# Tuning a minibinder against a PqqD family protein

The target is a PqqD family protein, or possibly one domain of it, from an uncultured Eubacterium species. Its binding site spans several strands, the loops around them and neighboring helices.

Target sequence: MKQTDGYLLRKVAEDYVLVPYGKRTEEVSQLITLSETAAFIYQCAGVADSLDDLVQMVCREYAADAAVVREDVCNVLTVLKTQGVLS

Starting binder, 93 residues: MKKEYRNYFYIPPPQAVEEKGEISVIGIQVYQSKNGKLTAEEIIERLSKIAEGLKEIKEELIEIFKEEGNEELVELIKNVLEAFIFSFKAAKN

The two are predicted to dock like this:
Amino acid sequence: MKQTDGYLLRKVAEDYVLVPYGKRTEEVSQLITLSETAAFIYQCAGVADSLDDLVQMVCREYAADAAVVREDVCNVLTVLKTQGVLS
Amino acid sequence: MKKEYRNYFYIPPPQAVEEKGEISVIGIQVYQSKNGKLTAEEIIERLSKIAEGLKEIKEELIEIFKEEGNEELVELIKNVLEAFIFSFKAAKN
């Protein structure tokens, strides 16, 4: 999985925001707001070798059952790909 | 030591807002895991804090990208803040 170029991830209050910049602003005119956990999934997706690897990264960081994490990761990735911030 | 696991996120729609009187905030869609349990009130509170935080970092982002000549990003940030303000006003009415 690969993060789309042209987004800046910034912490805002207790949450995070993906901000388009540069040429990306010619195609995107909105922000995507992520919880801490969703932002962590986004960051790990850029370096994970597989879905299983990404699920393990989340399970190492957060106190959650692997089956719950896997379902949530799949949902987050689907939405982020639909929004064009992951490929 | 592991962090507490809470998974949700928000995606504001482009410009126009549509409200349905459900968990969705006006013009903003919220996605939660099956184990996410934010109420509409909690969602509005978190989005309000995000809007306040965006006001605070707006000057920082303007300075960073102004030096690189990215006026499009400056205008985007202004438009997004205005869209948040409109969405909160509509939700309160």

The structures and binding effects here are all computed, not measured, so they could be mistaken. Each design makes one binder mutation in the best design so far and is compared with it. A mutation is carried forward only where noted.

## 1. F84->W

F84, in the binder's second helix, grazes target T33. Does F84->W make the binder stickier?

No, it is predicted to be about equally sticky. Tryptophan finds no lasting contact, so its larger ring seems to add little.

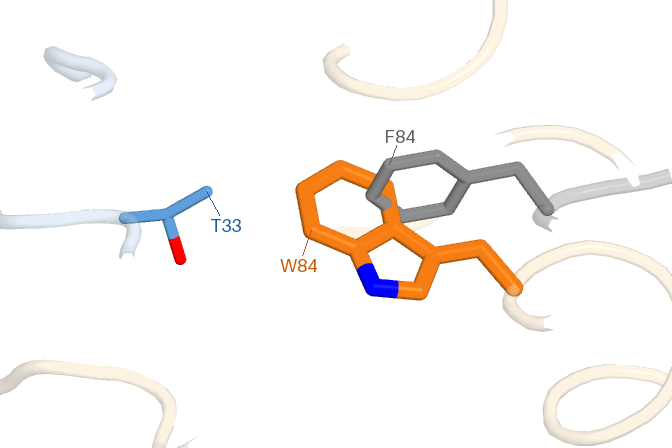
F84->W beside target T33, with the old side chain gray, the new one orange and the target's residues blue. Each close-up shows one of several predicted models, with close polar atoms joined by dashes; the text follows the consensus of the predictions, so the two can differ.

## 2. F84->Y

Up, down or flat: where does binding go when F84->Y adds a hydroxyl to that same ring near target T33?

Flat, by prediction. Tyrosine hydrogen-bonds to T33, but that may only repay the cost of pulling both groups away from water.

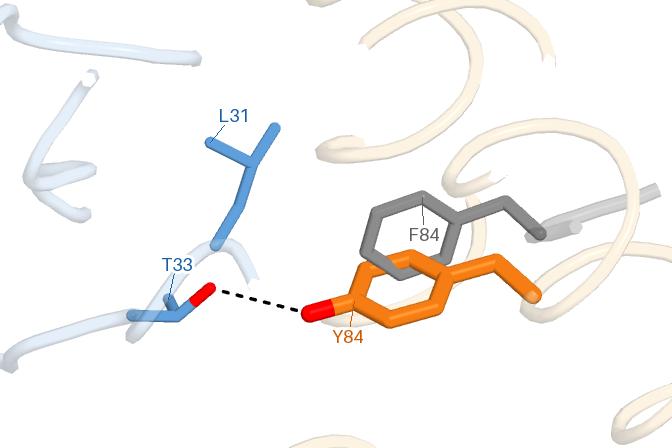
F84->Y with target L31 and T33.

## 3. L54->R

L54, in the binder's first helix, rests against target L31. Will L54->R let the binder engage more strongly?

No, it is expected to engage far less strongly. No reliable bound arrangement emerges. A long, charged side chain probably fits this greasy patch poorly.

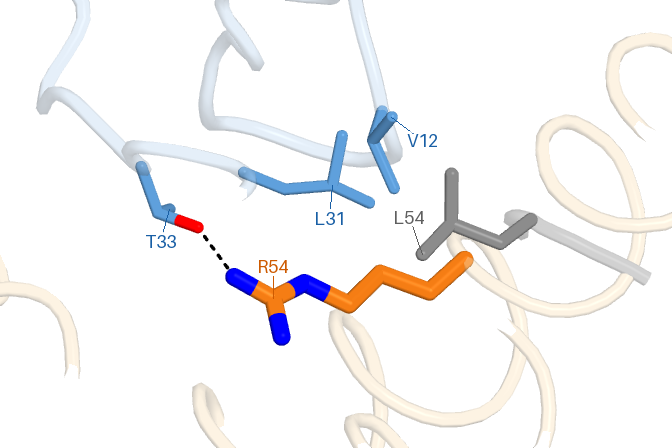
L54->R with target V12, L31 and T33.

## 4. I50->Q

One helical turn earlier, binder I50 sits against target V12, D15 and T33. What does I50->Q do to affinity?

It reduces predicted affinity, and again the binder's placement is uncertain. A polar amide is likely a poor substitute for isoleucine's branched hydrocarbon.

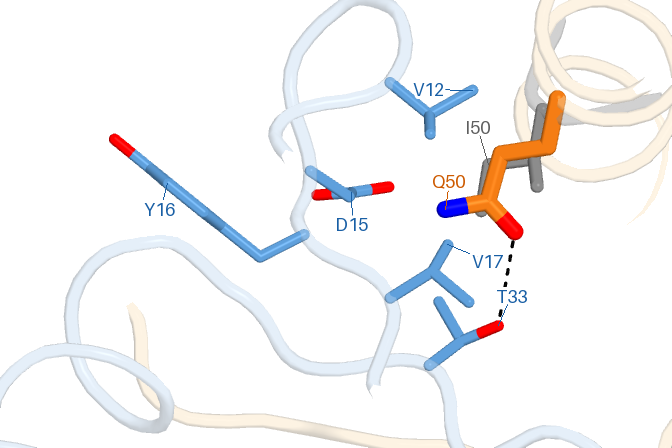
I50->Q with target V12, D15 and T33.

## 5. Y10->F

Y10, in the binder's first strand, leans on target T33 and pairs with it backbone to backbone. Is Y10->F a stronger binder, a weaker one, or no change?

A stronger binder, as modelled, and the new best design so far. The backbone pairing survives, while the side-chain packing on T33 fades and binder R46 loses its salt bridge to target D15. These contacts don't explain the gain.

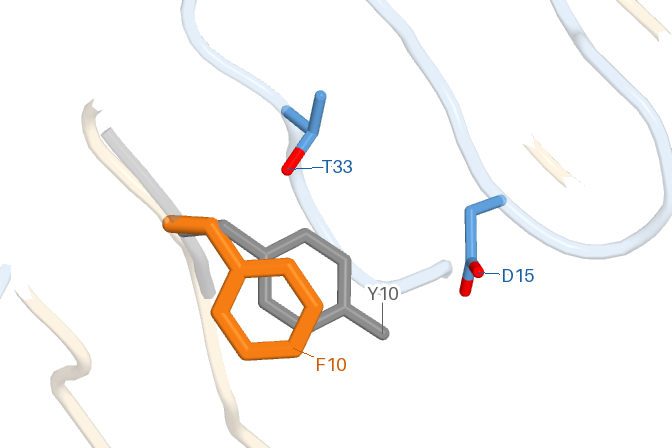
Y10->F with target D15 and T33.

## 6. L73->E

L73, in the binder's second helix, touches target Y21 and T25. Does L73->E make the binder stickier?

Yes, it is predicted to be much stickier, and the mutation is kept. Glutamate lies against target G22 and K23, despite the like charge of nearby E26. Three binder residues gain contacts: L47 with target T33, E68 with Y21 and I77 with P20. The benefit may come from better seating of both helices.

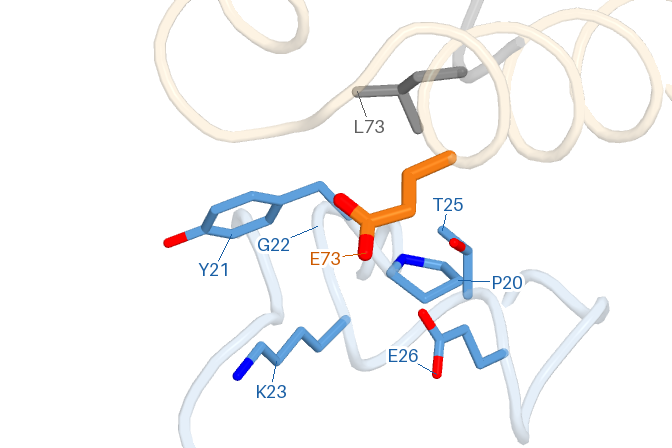
L73->E with target Y21, G22, K23, T25 and E26.

## 7. F10->S

Binder F10 holds target T33 through its backbone. Does F10->S send binding up, down or flat?

Sharply down, in the prediction. Serine keeps the pairing and even adds hydrogen bonds to T33, so the contacts don't account for the drop. Perhaps the ring supports the binder's own fold.

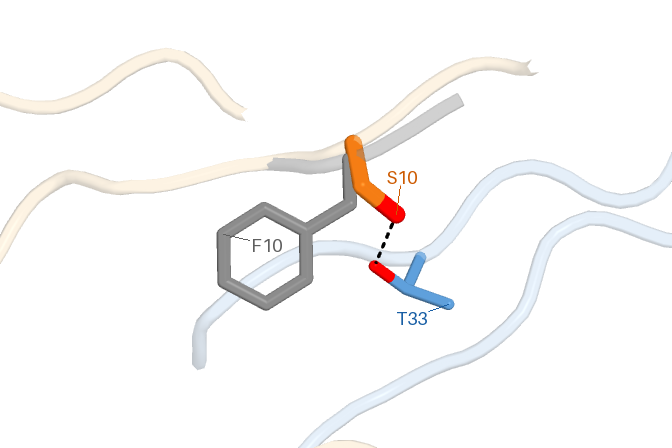
F10->S with target T33.

## 8. K3->V

K3, in the binder's opening loop, forms salt bridges with target E36 and E61, backbone bonds with E61 and A63, and packs against E61 and Y62. Will K3->V strengthen engagement?

No, the computed engagement is far weaker. Valine retains only the Y62 contact. This acidic corner apparently needs lysine's reach and positive charge.

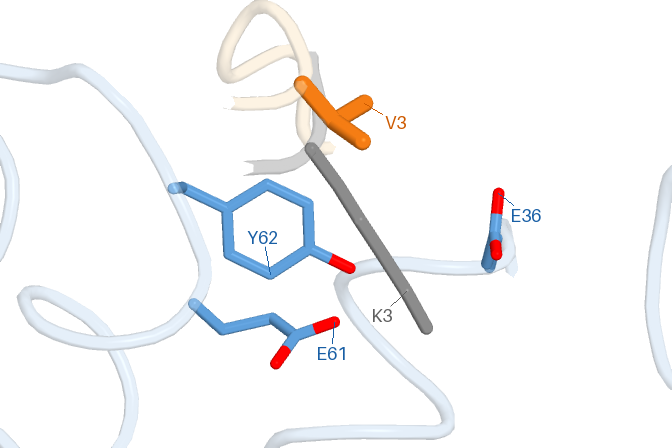
K3->V with target E36, E61 and Y62.

## 9. E73->T

Binder E73 lies against target G22 and K23, close to E26. What does E73->T do to affinity?

It greatly reduces predicted affinity. Threonine touches target Y21 instead, and binder L47, I50 and F65 lose contacts with target T33, V12 and L8, respectively. That suggests the first helix shifts too.

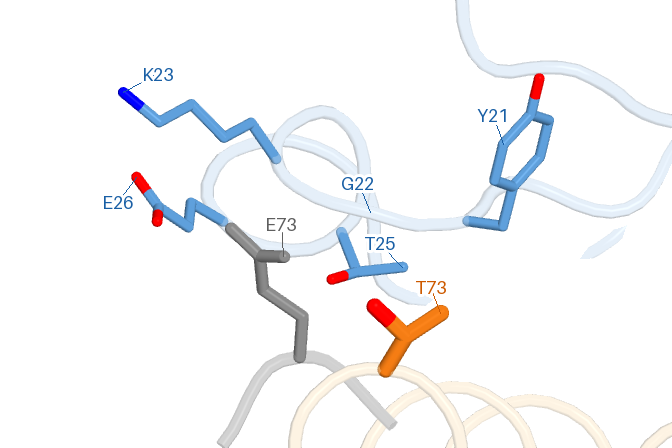
E73->T with target Y21, G22, K23 and E26.

## 10. N7->M

N7, in the binder's opening loop, touches target T37 and D72. Which bin fits N7->M: stronger, weaker or no change?

No change is predicted. Methionine keeps D72 and trades T37 for target A38 and V76, apparently an even exchange.

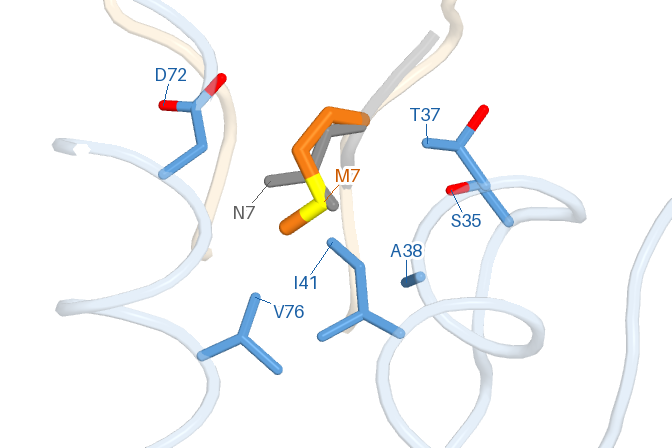
N7->M with target T37, A38, D72 and V76.

## 11. L47->A

L47, in the binder's first helix, presses on target T33. Is the binder stickier with L47->A?

No, it is modelled as much less sticky. Alanine makes no stable contact, and binder I50 loses target V12. Leucine's bulk probably fills space here and steadies its neighbor.

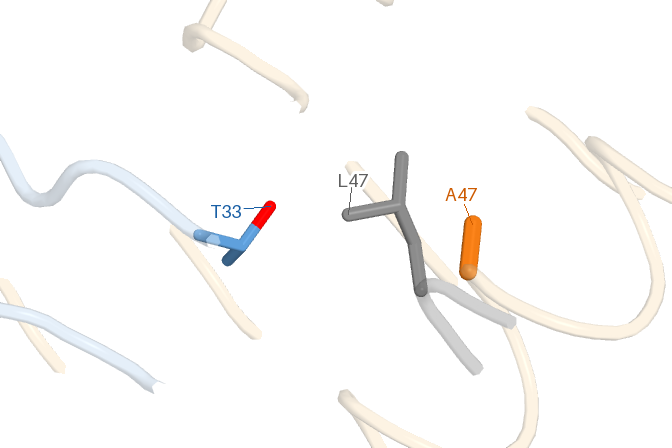
L47->A with target T33.

## 12. L61->I

Farther along that helix, binder L61 just brushes target L8 and R10. Up, down or flat for L61->I?

Down, by prediction. Isoleucine loses even that light touch. It branches closer to the backbone, which may shorten its reach or suit the helix less well.

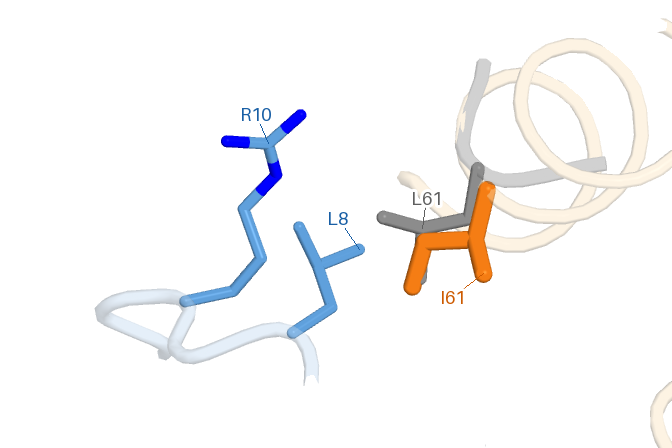
L61->I with target L8 and R10.

## 13. E73->K

Binder E73, resting on target G22 and K23, shares its negative charge with nearby E26. Will E73->K let the binder engage more strongly?

No, far less strongly, the prediction says. Lysine does form a salt bridge with E26, but binder L47, I50 and F65 lose the same contacts as with threonine. Overall seating seems to matter more than one charge pair.

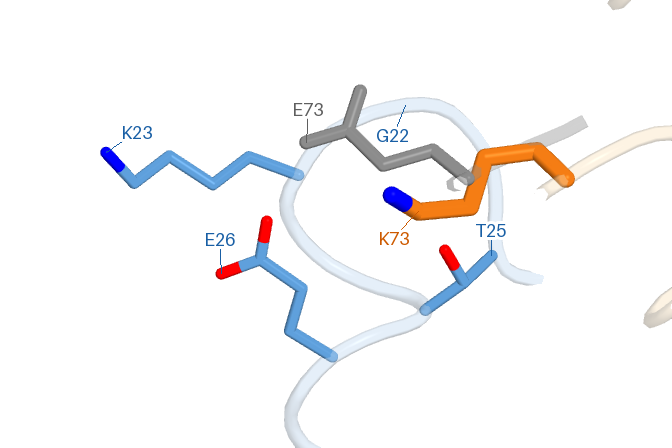
E73->K with target G22, K23 and E26.

## 14. F9->V

F9, in the binder's first strand, nestles against target L34, A38, V76 and V79. What does F9->V do to affinity?

It raises predicted affinity, giving a new best design so far. Valine touches only L34 and V76, but binder R6 gains a salt bridge to target D15 and hydrogen bonds to the backbones of E14 and T37. A compact residue well suited to strands may let this stretch settle closer.

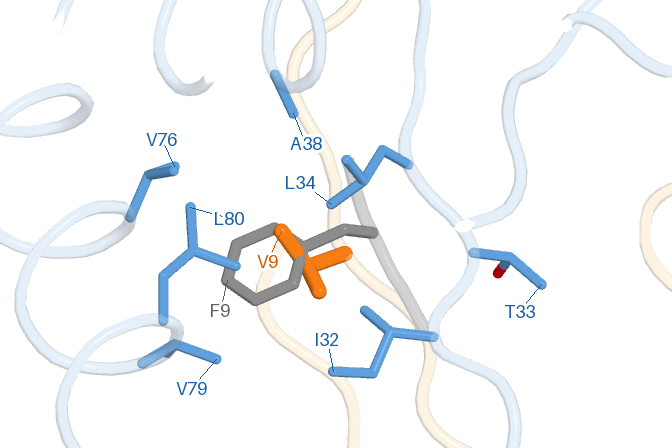
F9->V with target L34, A38, V76 and V79.

## 15. P14->S

P14, in a binder loop after the first strand, touches target Q30. Is P14->S stronger, weaker or unchanged?

A weaker binder is predicted. Serine keeps Q30 and adds packing and a hydrogen bond with target S29. Losing proline's rigidity may cost more than these additions return.

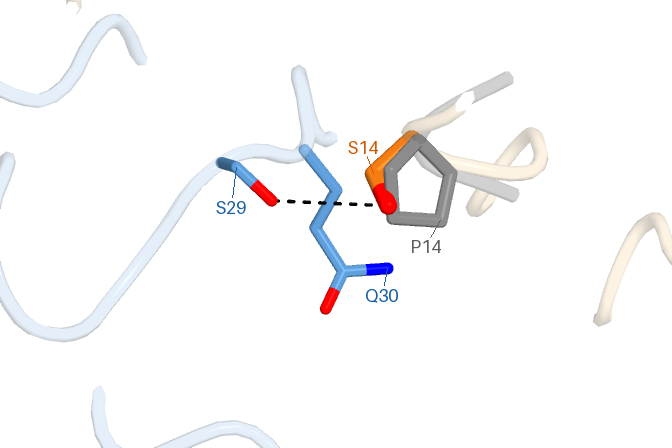
P14->S with target S29 and Q30.

## 16. F65->D

F65, in the binder's first helix, covers target L8, V19 and Y21. Does F65->D make the binder stickier?

No, it is expected to be less sticky. Aspartate keeps Y21 and hydrogen-bonds to the backbone of target G22, but leaves L8 and V19. A small charged group probably cannot replace a ring on this nonpolar surface.

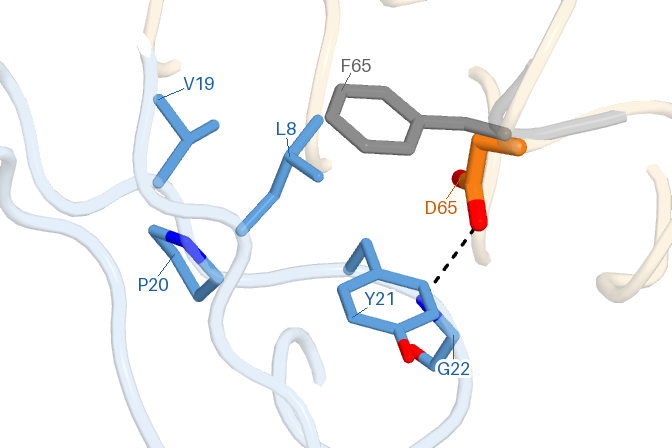
F65->D with target L8, V19, Y21 and G22.

## 17. L54->F

Binder L54 now rests on target V12. Does binding go up, go down or stay flat with L54->F?

Far down, as computed. Phenylalanine reaches target V12, V17 and L31, but binder F10 loses a hydrogen bond to target T33, and binder I11 loses Q30 and I32. The ring may crowd the strand pairing. Taken with the arginine result, this suggests a spot sized for leucine.

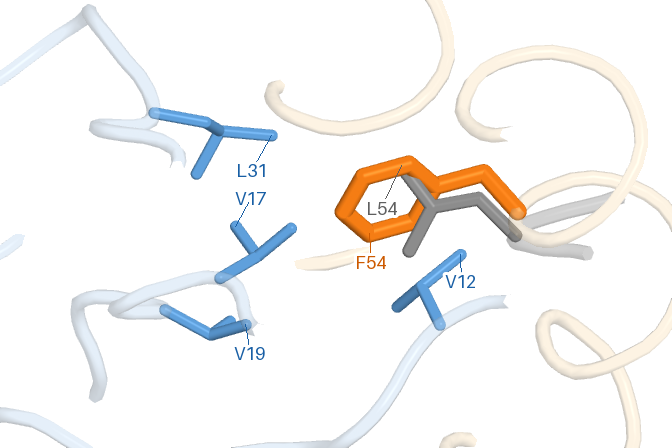
L54->F with target V12, V17 and L31.

## 18. Y8->Q

Y8, in the binder's first strand, packs against and hydrogen-bonds to target D15 and S35, pairing with the S35 backbone. Will Y8->Q strengthen engagement?

No, predicted engagement weakens. Glutamine holds S35 but loses D15, while binder R46 switches its salt bridge from target E14 to D15. Tyrosine's ring and hydroxyl seem better suited to spanning both partners.

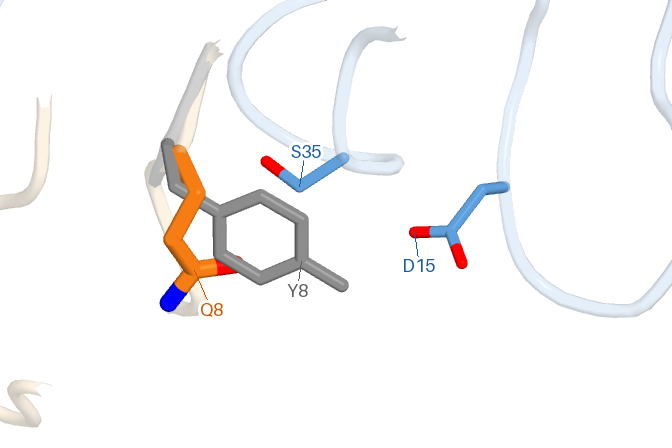
Y8->Q with target D15 and S35.

## 19. F84->M

Binder F84 now lies against target L31 and T33. What does F84->M do to affinity?

It cuts predicted affinity sharply. Methionine leaves T33 to touch target S29, Q30 and L31, and binder R6 loses its salt bridge to target D15 and hydrogen bonds to E14 and T37. Since tryptophan and tyrosine are tolerated in the starting binder, an aromatic ring may be what matters here.

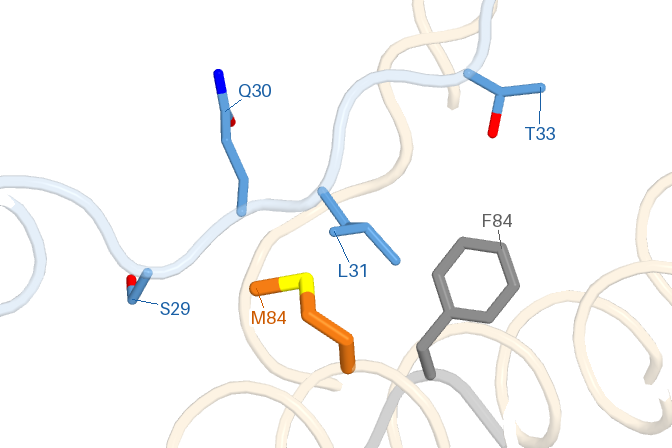
F84->M with target S29, Q30, L31 and T33.

## What this target wants

The best design overall carries F9->V + Y10->F + L73->E. It is predicted to bind far better than the starting binder, with a confidently modelled interface.

Final sequence: MKKEYRNYVFIPPPQAVEEKGEISVIGIQVYQSKNGKLTAEEIIERLSKIAEGLKEIKEELIEIFKEEGNEEEVELIKNVLEAFIFSFKAAKN

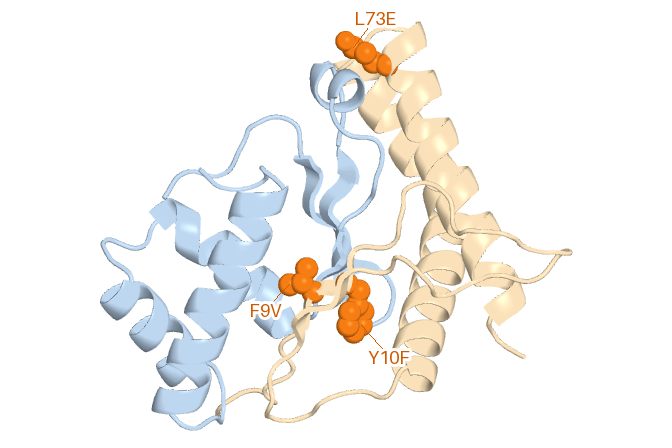
The final complex, with the target pale blue, the binder pale orange and the side chains that differ from the start as orange spheres.

The predictions favor a binder strand paired with target T33 and S35, carrying tyrosine at 8, compact valine at 9 and phenylalanine at 10. Ahead of it, they favor lysine at 3, facing target E36 and E61. After it, proline is preferred at 14.

On the binder's helices, they favor well-fitted nonpolar side chains: L47 and I50 against target T33, L54 against V12, L61 against R10, F65 over L8, V19 and Y21, and an aromatic ring at 84 near L31 and T33. At 73, beside target G22 and K23, glutamate fares far better than leucine, threonine or lysine.

They argue against polar or charged groups at binder positions 50, 54 and 65, extra bulk at 54, and much smaller residues at 10 and 47. Above all, avoid judging a mutation by one new hydrogen bond or salt bridge, since several designs gain one and are still predicted to bind less well.